Fitting a helical minibinder to a gene transfer agent family protein

How do you cover a greasy patch of protein that has a positive charge set into it? Nonpolar surface rewards close packing, but a charged group shielded from water needs a polar partner. That is the problem posed by this site on a gene transfer agent family protein from Hyphomicrobiales.

The target sequence, possibly a single domain: MRGVSLTWAGGHHRFVLDIDQLRALQQYCDAGPNWVLHRLTNGQWLVDDVVQPIRLGLEGGGLAAEEAEKLVRLHVKTPLAPFVLPARVIVAAAVYGGDDDTDDAPGEQTAPKADGADFQEGK

The starting design, a 94-residue minibinder: SEESKEKIQKMIADVQIVIYEVRFFMRVSPLMSEPAKIAQKRSIKEAINEIAKRHGFKNAEELIKKAEVVFDDGGDSDDTKEAFKAMREIVEAQ

Computed backbone of the complex, before any changes:
């Protein structure tokens, strides 16, 4: 709903930007979350537009601040381009509504989890 | 080998994020202005291109082809198949 679960360079985590995280994001980026999303979408991002959604999202998703900071320090490195997509997805989830845990409701489709079951055959 | 398996898993993880964003885009695009749709499609295309480059594919089309085979072998959902169709359309559009 307000968050998203992603597998990224630092592992598999829940990312949530609730109001406290959004206020922090606004301070770090010197822009509201919707403008941060605009910059991420239009290739005009600041470094903190990429880094801070990931770090603050990890905190909102349940990691302690020091754990989130360690993951970012370890994994979010130059070149930054690989982190733009996850950062954009995290901010978009906060602005427009995200996904829930995705494993509880089938929705209109018959097998919502089938896309995650198959790595061994793909090589 | 463990290296090859790990590399495929990382590629799949990246493609999963694209699938999520494409599905998100399909949900919200009826509410978006045409300029906003164009910008979002461009950003998705650039993300696919960046993933293809980082994982050693010649181009976005080859990444999509490989990823689609991997997901199809696992019995992918109609939503996932629809996302791959949208990805192909996005990368082919100018």
């Amino acid at each position: 709903m307000r968050g998203v679960s992603l597998t990224w360079a630092g592992g598999h985590h829940r990312f949530v930007l609730d109001i406290d995280q959004l206020r922090a994001l606004q301070q770090y980026c010197d822009a509201g979350p919707n403008w941060v999303l605009h910059r991420l979408t239009n290739g005009q991002w600041l470094v903190d537009d990429v880094v801070q959604p990931i770090r603050l999202g990890l905190e909102g998703g349940g990691l302690a601040a020091e754990e989130a900071e360690k993951l970012v320090r370890l994994h979010v490195k130059t070149p930054l381009a690989p982190f733009v997509l996850p950062a954009r997805v995290i901010v978009a989830a906060a602005v427009y509504g995200g996904d829930d845990d995705t494993d509880d409701a089938p929705g209109e489709q018959t097998a919502p989890k089938a896309d995650g079951a198959d790595f061994q055959e793909g090589k | 080998s463990e290296e090859s398996k790990e590399k495929i898993q990382k590629m799949i993880a990246d493609v999963q994020i694209v699938i999520y964003e494409v599905r998100f885009f399909m949900r919200v695009s009826p509410l978006m202005s045409e300029p906003a749709k164009i910008a979002q499609k461009r950003s998705i295309k650039e993300a696919i291109n960046e993933i293809a480059k980082r994982h050693g594919f010649k181009n976005a089309e080859e990444l999509i082809k490989k990823a689609e085979v991997v997901f199809d072998d696992g019995g992918d959902s109609d939503d996932t198949k629809e996302a791959f169709k949208a990805m192909r359309e996005i990368v082919e559009a100018q």

All structures and outcomes here are computed rather than measured, so real binding may differ.

The target offers a nonpolar stretch around L85, P86, V89 and A92, interrupted by R88. From binder helix 1, A13, I17, Y20 and F24 pack along this stretch and its surroundings, while E21 forms a salt bridge with the arginine. Binder helix 2 contributes S43, A47, E50 and R54. Each mutant is made from the incumbent, the best design so far, and compared with it. Below, residues belong to the binder unless marked as the target's.

1. What does I12->S/A39->Y do? Result: predicted affinity falls sharply. I12 on helix 1 has no consistent target contact, and A39 on helix 2 only grazes target T41 and N42. The mutant cannot be placed on the target reliably. A tyrosine may crowd that edge, or serine may weaken the binder's own packing, but the two effects cannot be separated.

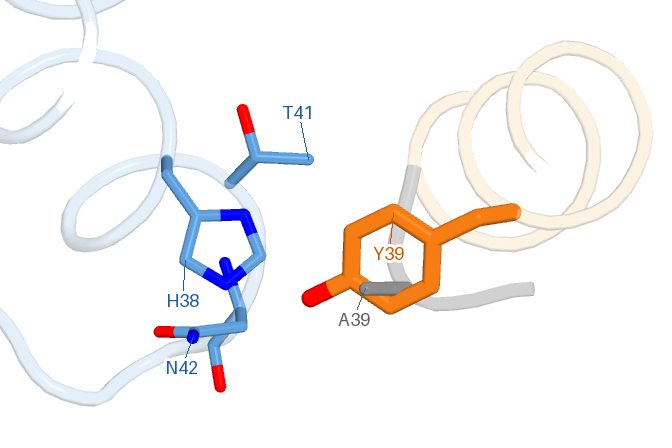
A39->Y beside target H38, T41 and N42, with the old side chain gray, the new one orange and target residues blue. Throughout, dashed lines are the polar contacts of just the one model drawn; the text follows the consensus of the predictions, so the two can differ.

2. How does A13->Y/D79->E fare? Result: it is predicted to bind much worse. Tyrosine rests against target T7 as alanine does, and position 79 on helix 4 stays out of contact. However, the binder shifts, losing the S43 backbone hydrogen bond to target R88 and E50's contact with target P82. The ring may need more room than position 13 offers.

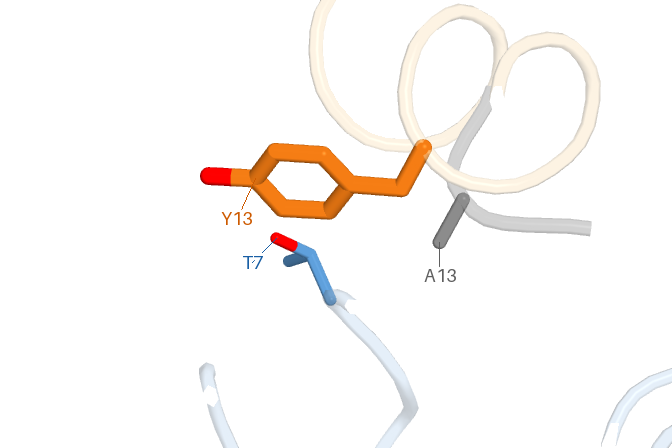
A13->Y next to target T7.

3. What about K66->R/F71->G, both on helix 3? Result: predicted affinity is about the same, and the incumbent stays. K66 only brushes target G122, and F71 has no regular partner. Neither replacement engages the target, so these positions seem to contribute little here.

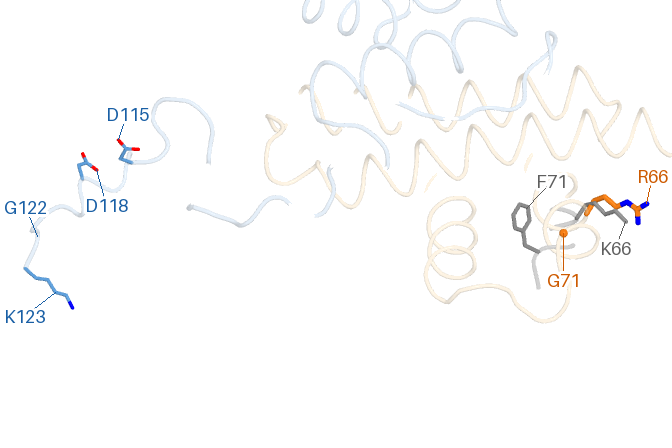
K66->R/F71->G with target D115, D118, G122 and K123.

4. Does I12->V/S43->T change anything? Result: it is expected neither to help nor to hurt, and is not kept. V12 picks up target P112. On helix 2, threonine retains serine's packing with target T41 and backbone hydrogen bond to target R88, and adds packing and hydrogen bonding with that arginine. Extra contacts do not automatically make a better design.

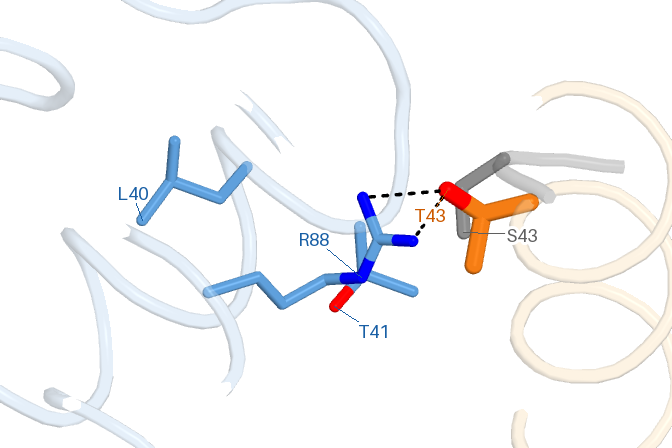
S43->T among target L40, T41 and R88.

5. What happens with Q9->Y/E21->T on helix 1? Result: the mutant is predicted to bind far more weakly. Y9 gains a contact with target T7. T21 still reaches target L85, but gives up target V89 and the salt bridge to target R88, which also loses its bond to the S43 backbone. Leaving that charge without these partners is a plausible cost.

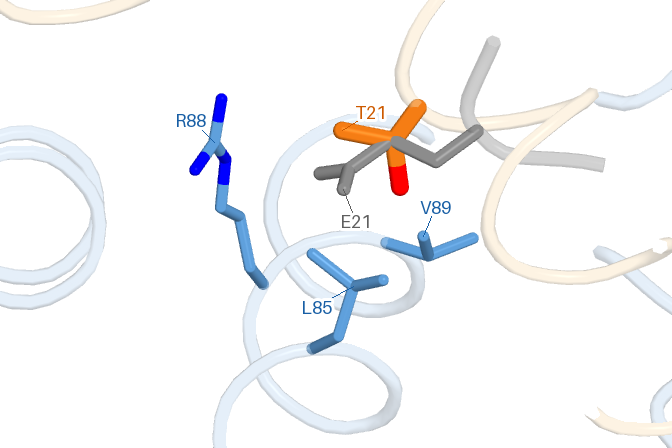
E21->T with target L85, R88 and V89.

6. How does A47->G/S77->G compare? Result: it is expected to hurt badly. The methyl group of A47 lies against target L85, and glycine loses that contact. Loop position 77 is off the interface before and after. Glycine also makes a backbone more flexible, so both lost packing and a looser fold may matter.

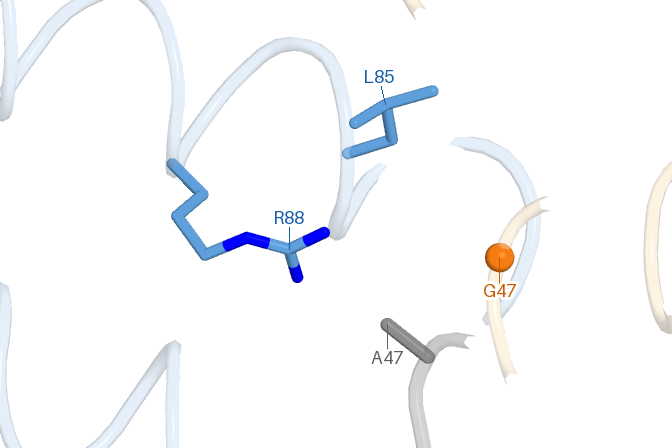
A47->G near target L85 and R88.

7. What comes of Y20->R/F71->Y? Result: predicted affinity falls steeply. The Y20 ring covers target V4 and V89, whereas arginine hydrogen-bonds to the backbone of target S5. I17 also slips off target L6, and position 71 remains unengaged. A polar bond is probably poor compensation for uncovering nonpolar surface.

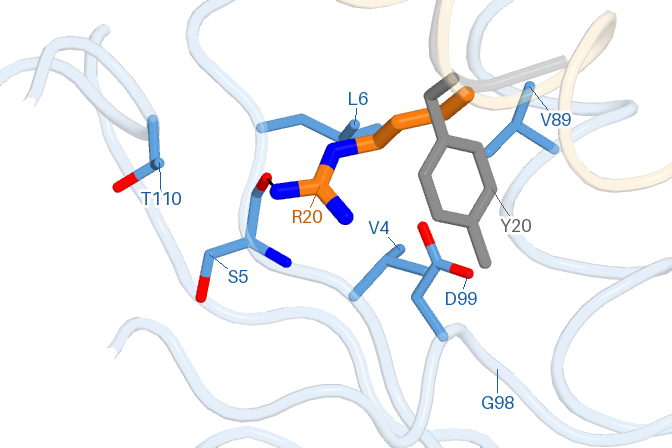
Y20->R with target residues including V4, S5, L6 and V89.

8. Where does I12->V/I17->S lead? Result: the design is predicted to bind much worse. I17 nestles among target L6, L85 and P86, and the mutant has no dependable docked arrangement. Because I12->V is tolerated in mutant 4, suspicion falls on the serine, which is small and polar for such a greasy spot.

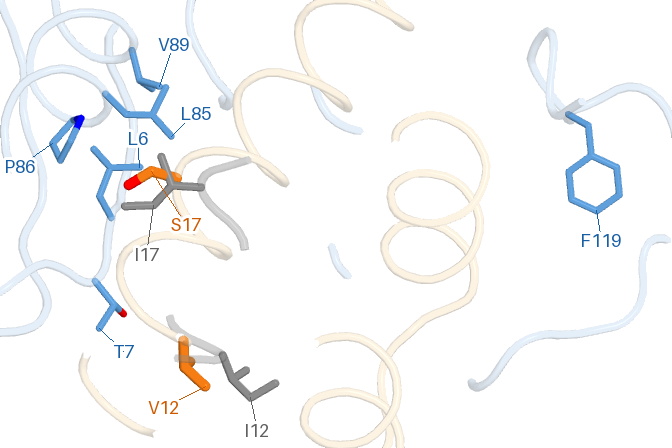
I12->V/I17->S with target residues including L6, L85, P86 and V89.

9. What is the effect of A47->G/E50->Q on helix 2? Result: predicted affinity falls. Position 47 again lets go of target L85, and glutamine drops the contacts that E50 makes with target A81 and P82. The S43 backbone bond to target R88 also disappears, suggesting that the helix sits less securely.

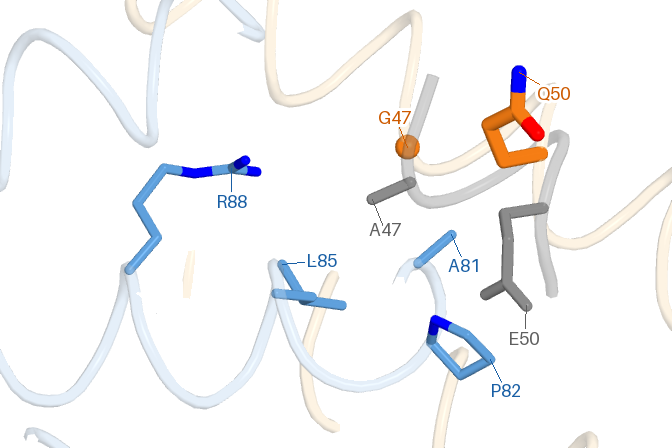
A47->G/E50->Q alongside target A81, P82, L85 and R88.

10. How does Q16->D/A47->S turn out? Result: it is predicted to bind more tightly and becomes the incumbent, carrying both edits forward. Serine keeps alanine's contact with target L85 and adds a hydrogen bond to target R88. On helix 1, Q16 has no regular partner and D16 only skims target E108. A small hydroxyl side chain seems suited to the boundary between grease and charge, though the aspartate may contribute too.

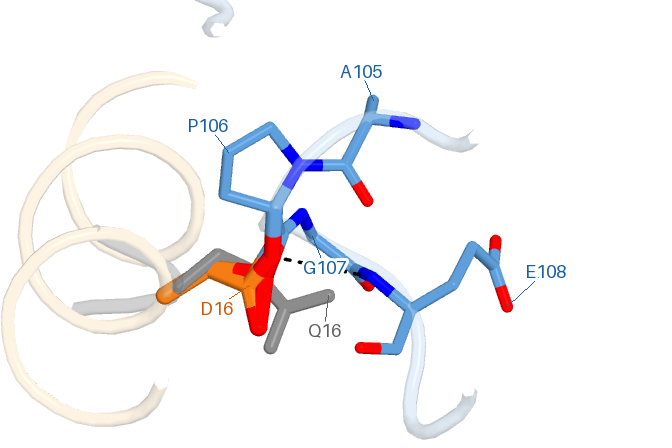
Q16->D near target A105, P106, G107 and E108, with the old binder laid onto the new pose.

11. What does E21->Y/F24->I bring? Result: this mutant is predicted to bind more weakly than the new incumbent. Tyrosine spreads over target L85, R88, V89 and A92 but cannot form glutamate's salt bridge. Isoleucine keeps phenylalanine's contacts with target A92 and Y96 while losing target A93. Broader packing may not replace charge pairing.

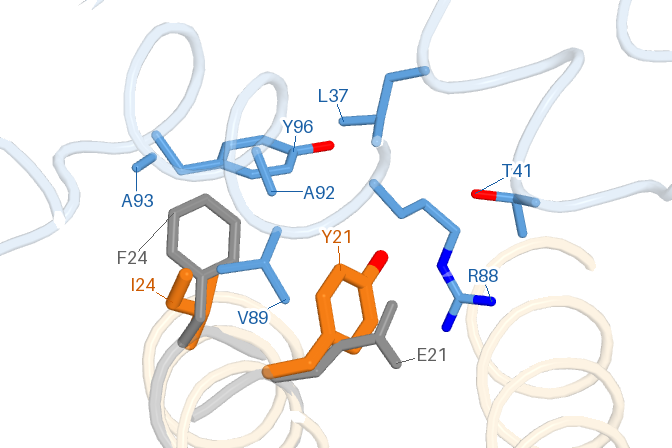
E21->Y/F24->I with target residues including R88, V89, A92 and Y96, the old binder overlaid on the new pose.

12. What about D14->K/V28->E on helix 1? Result: the pair is expected to hurt severely. D14 and V28 make only glancing contact with target L85 and Y96, respectively, yet the mutant finds no convincing position on the target. Those light contacts do not explain the loss, although altered charge along the helix might.

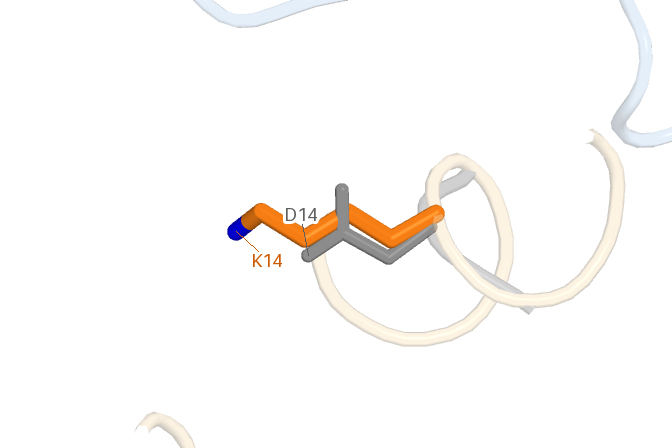
D14->K laid onto the earlier design's pose, with no target residue close enough to draw.

13. How does L31->Y/S43->N perform? Result: predicted affinity falls a long way. Y31 on helix 1 gains a faint contact with target Y96, and asparagine keeps serine's partners, target T41 and R88. But the binder moves, separating I17 from target L6, S47 from target L85 and E50 from target A81. Either larger side chain could be responsible.

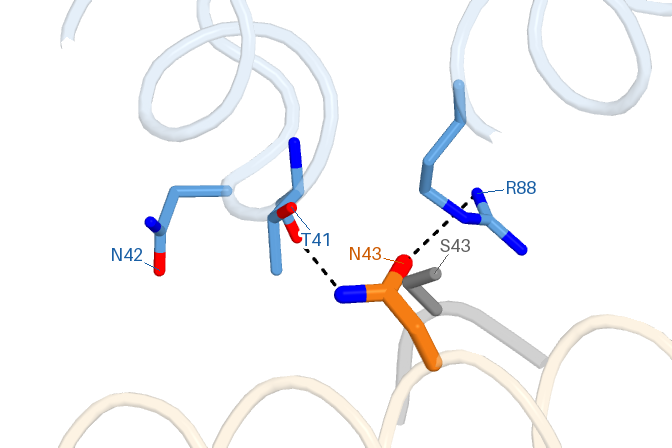
S43->N beside target T41, N42 and R88.

14. What follows from L31->I/E82->L? Result: predicted binding is essentially unchanged, so neither edit is kept. Position 31 and helix 4's position 82 make no lasting target contact before or after. R27 gains a hydrogen bond to the backbone of target G98, without evident benefit.

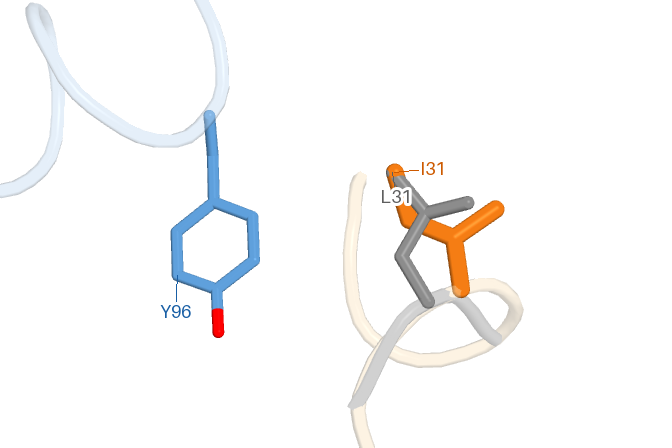
L31->I with target Y96.

15. What happens with F24->I/S43->A? Result: predicted affinity rises, and both edits join the incumbent. I24 holds target A92 and Y96 but releases target A93. A43 stays against target T41 and bonds to target R88 through its backbone, which needs no hydroxyl. As the binder shifts, I17 gains target P86 and V89, and Y20 hydrogen-bonds to the backbone of target D99. The smaller side chains may let the helices settle better, though neither edit can be credited alone. I24 also appears in mutant 11, which points toward E21->Y as the liability there.

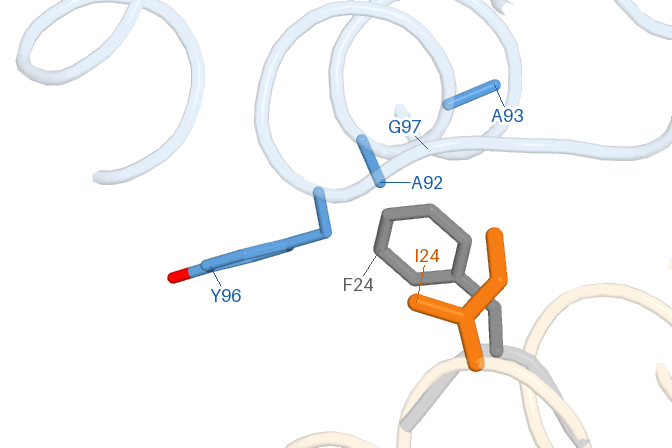
F24->I by target A92, A93, Y96 and G97, with the old binder laid onto the new pose.

16. How does A13->K/I17->V compare? Result: it is predicted to bind far more weakly. Lysine still meets target T7, while valine keeps target L6 and L85 but loses target P86 and V89. Y20 parts from target V89 and D99 as well. Valine may underfill its site, lysine may crowd its own, or both.

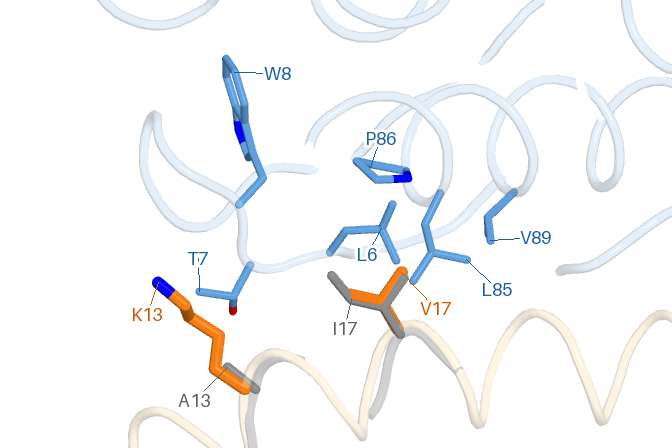
A13->K/I17->V with target residues including L6, T7, L85, P86 and V89, the old binder overlaid on the new pose.

17. What does K5->Y/E21->H do? Result: it is expected to hurt greatly. Position 5 on helix 1 is off the interface in both designs. Histidine keeps neither glutamate's salt bridge to target R88 nor its packing on target L85, R88 and V89, and the binder adopts a different pose. The missing negative charge is again a likely cause.

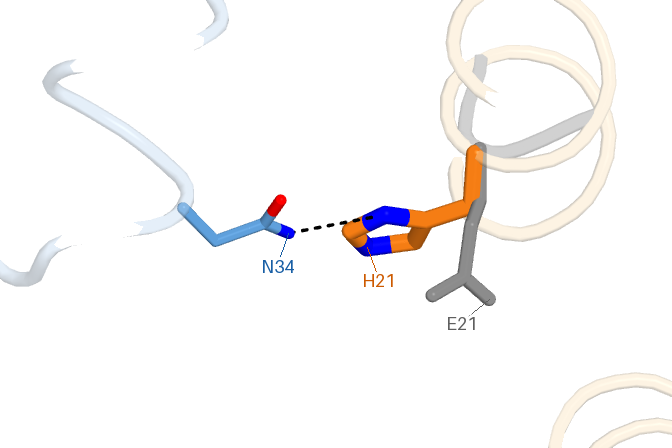
E21->H with target N34, the old binder laid onto the new pose.

The best design overall is mutant 15, which carries Q16->D/F24->I/S43->A/A47->S. It is predicted to bind better than the start, and its interface is modelled with confidence.

Its sequence: SEESKEKIQKMIADVDIVIYEVRIFMRVSPLMSEPAKIAQKRAIKESINEIAKRHGFKNAEELIKKAEVVFDDGGDSDDTKEAFKAMREIVEAQ

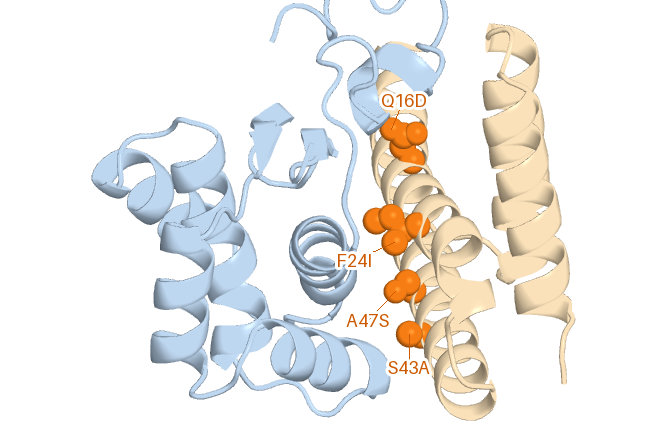
The final complex, with the target pale blue, the binder pale orange and side chains that differ from the start as orange spheres.

So what does this target want? Since edits always come in pairs, lessons about single positions are inferences. On helix 1, the predictions favor isoleucine at 17 to fill the space around target L6, L85, P86 and V89, tyrosine at 20 over target V4 and V89, and glutamate at 21 to pair with target R88. They also favor a small residue at 13 and a nonpolar one, such as isoleucine, at 24 against target A92 and Y96.

On helix 2, the predictions favor compact side chains around the target's arginine: alanine at 43, where the backbone supplies the hydrogen bond and serine or threonine is also tolerated, and serine at 47, which serves both target L85 and R88. E50 and R54 extend the contact to target P82.

The changes to avoid, by these predictions, are removing the charge at 21, shortening 17, putting arginine at 20 or glycine at 47, and adding bulk at 13. New contacts at the rim are not expected to make up for losing the nonpolar center or its salt bridge.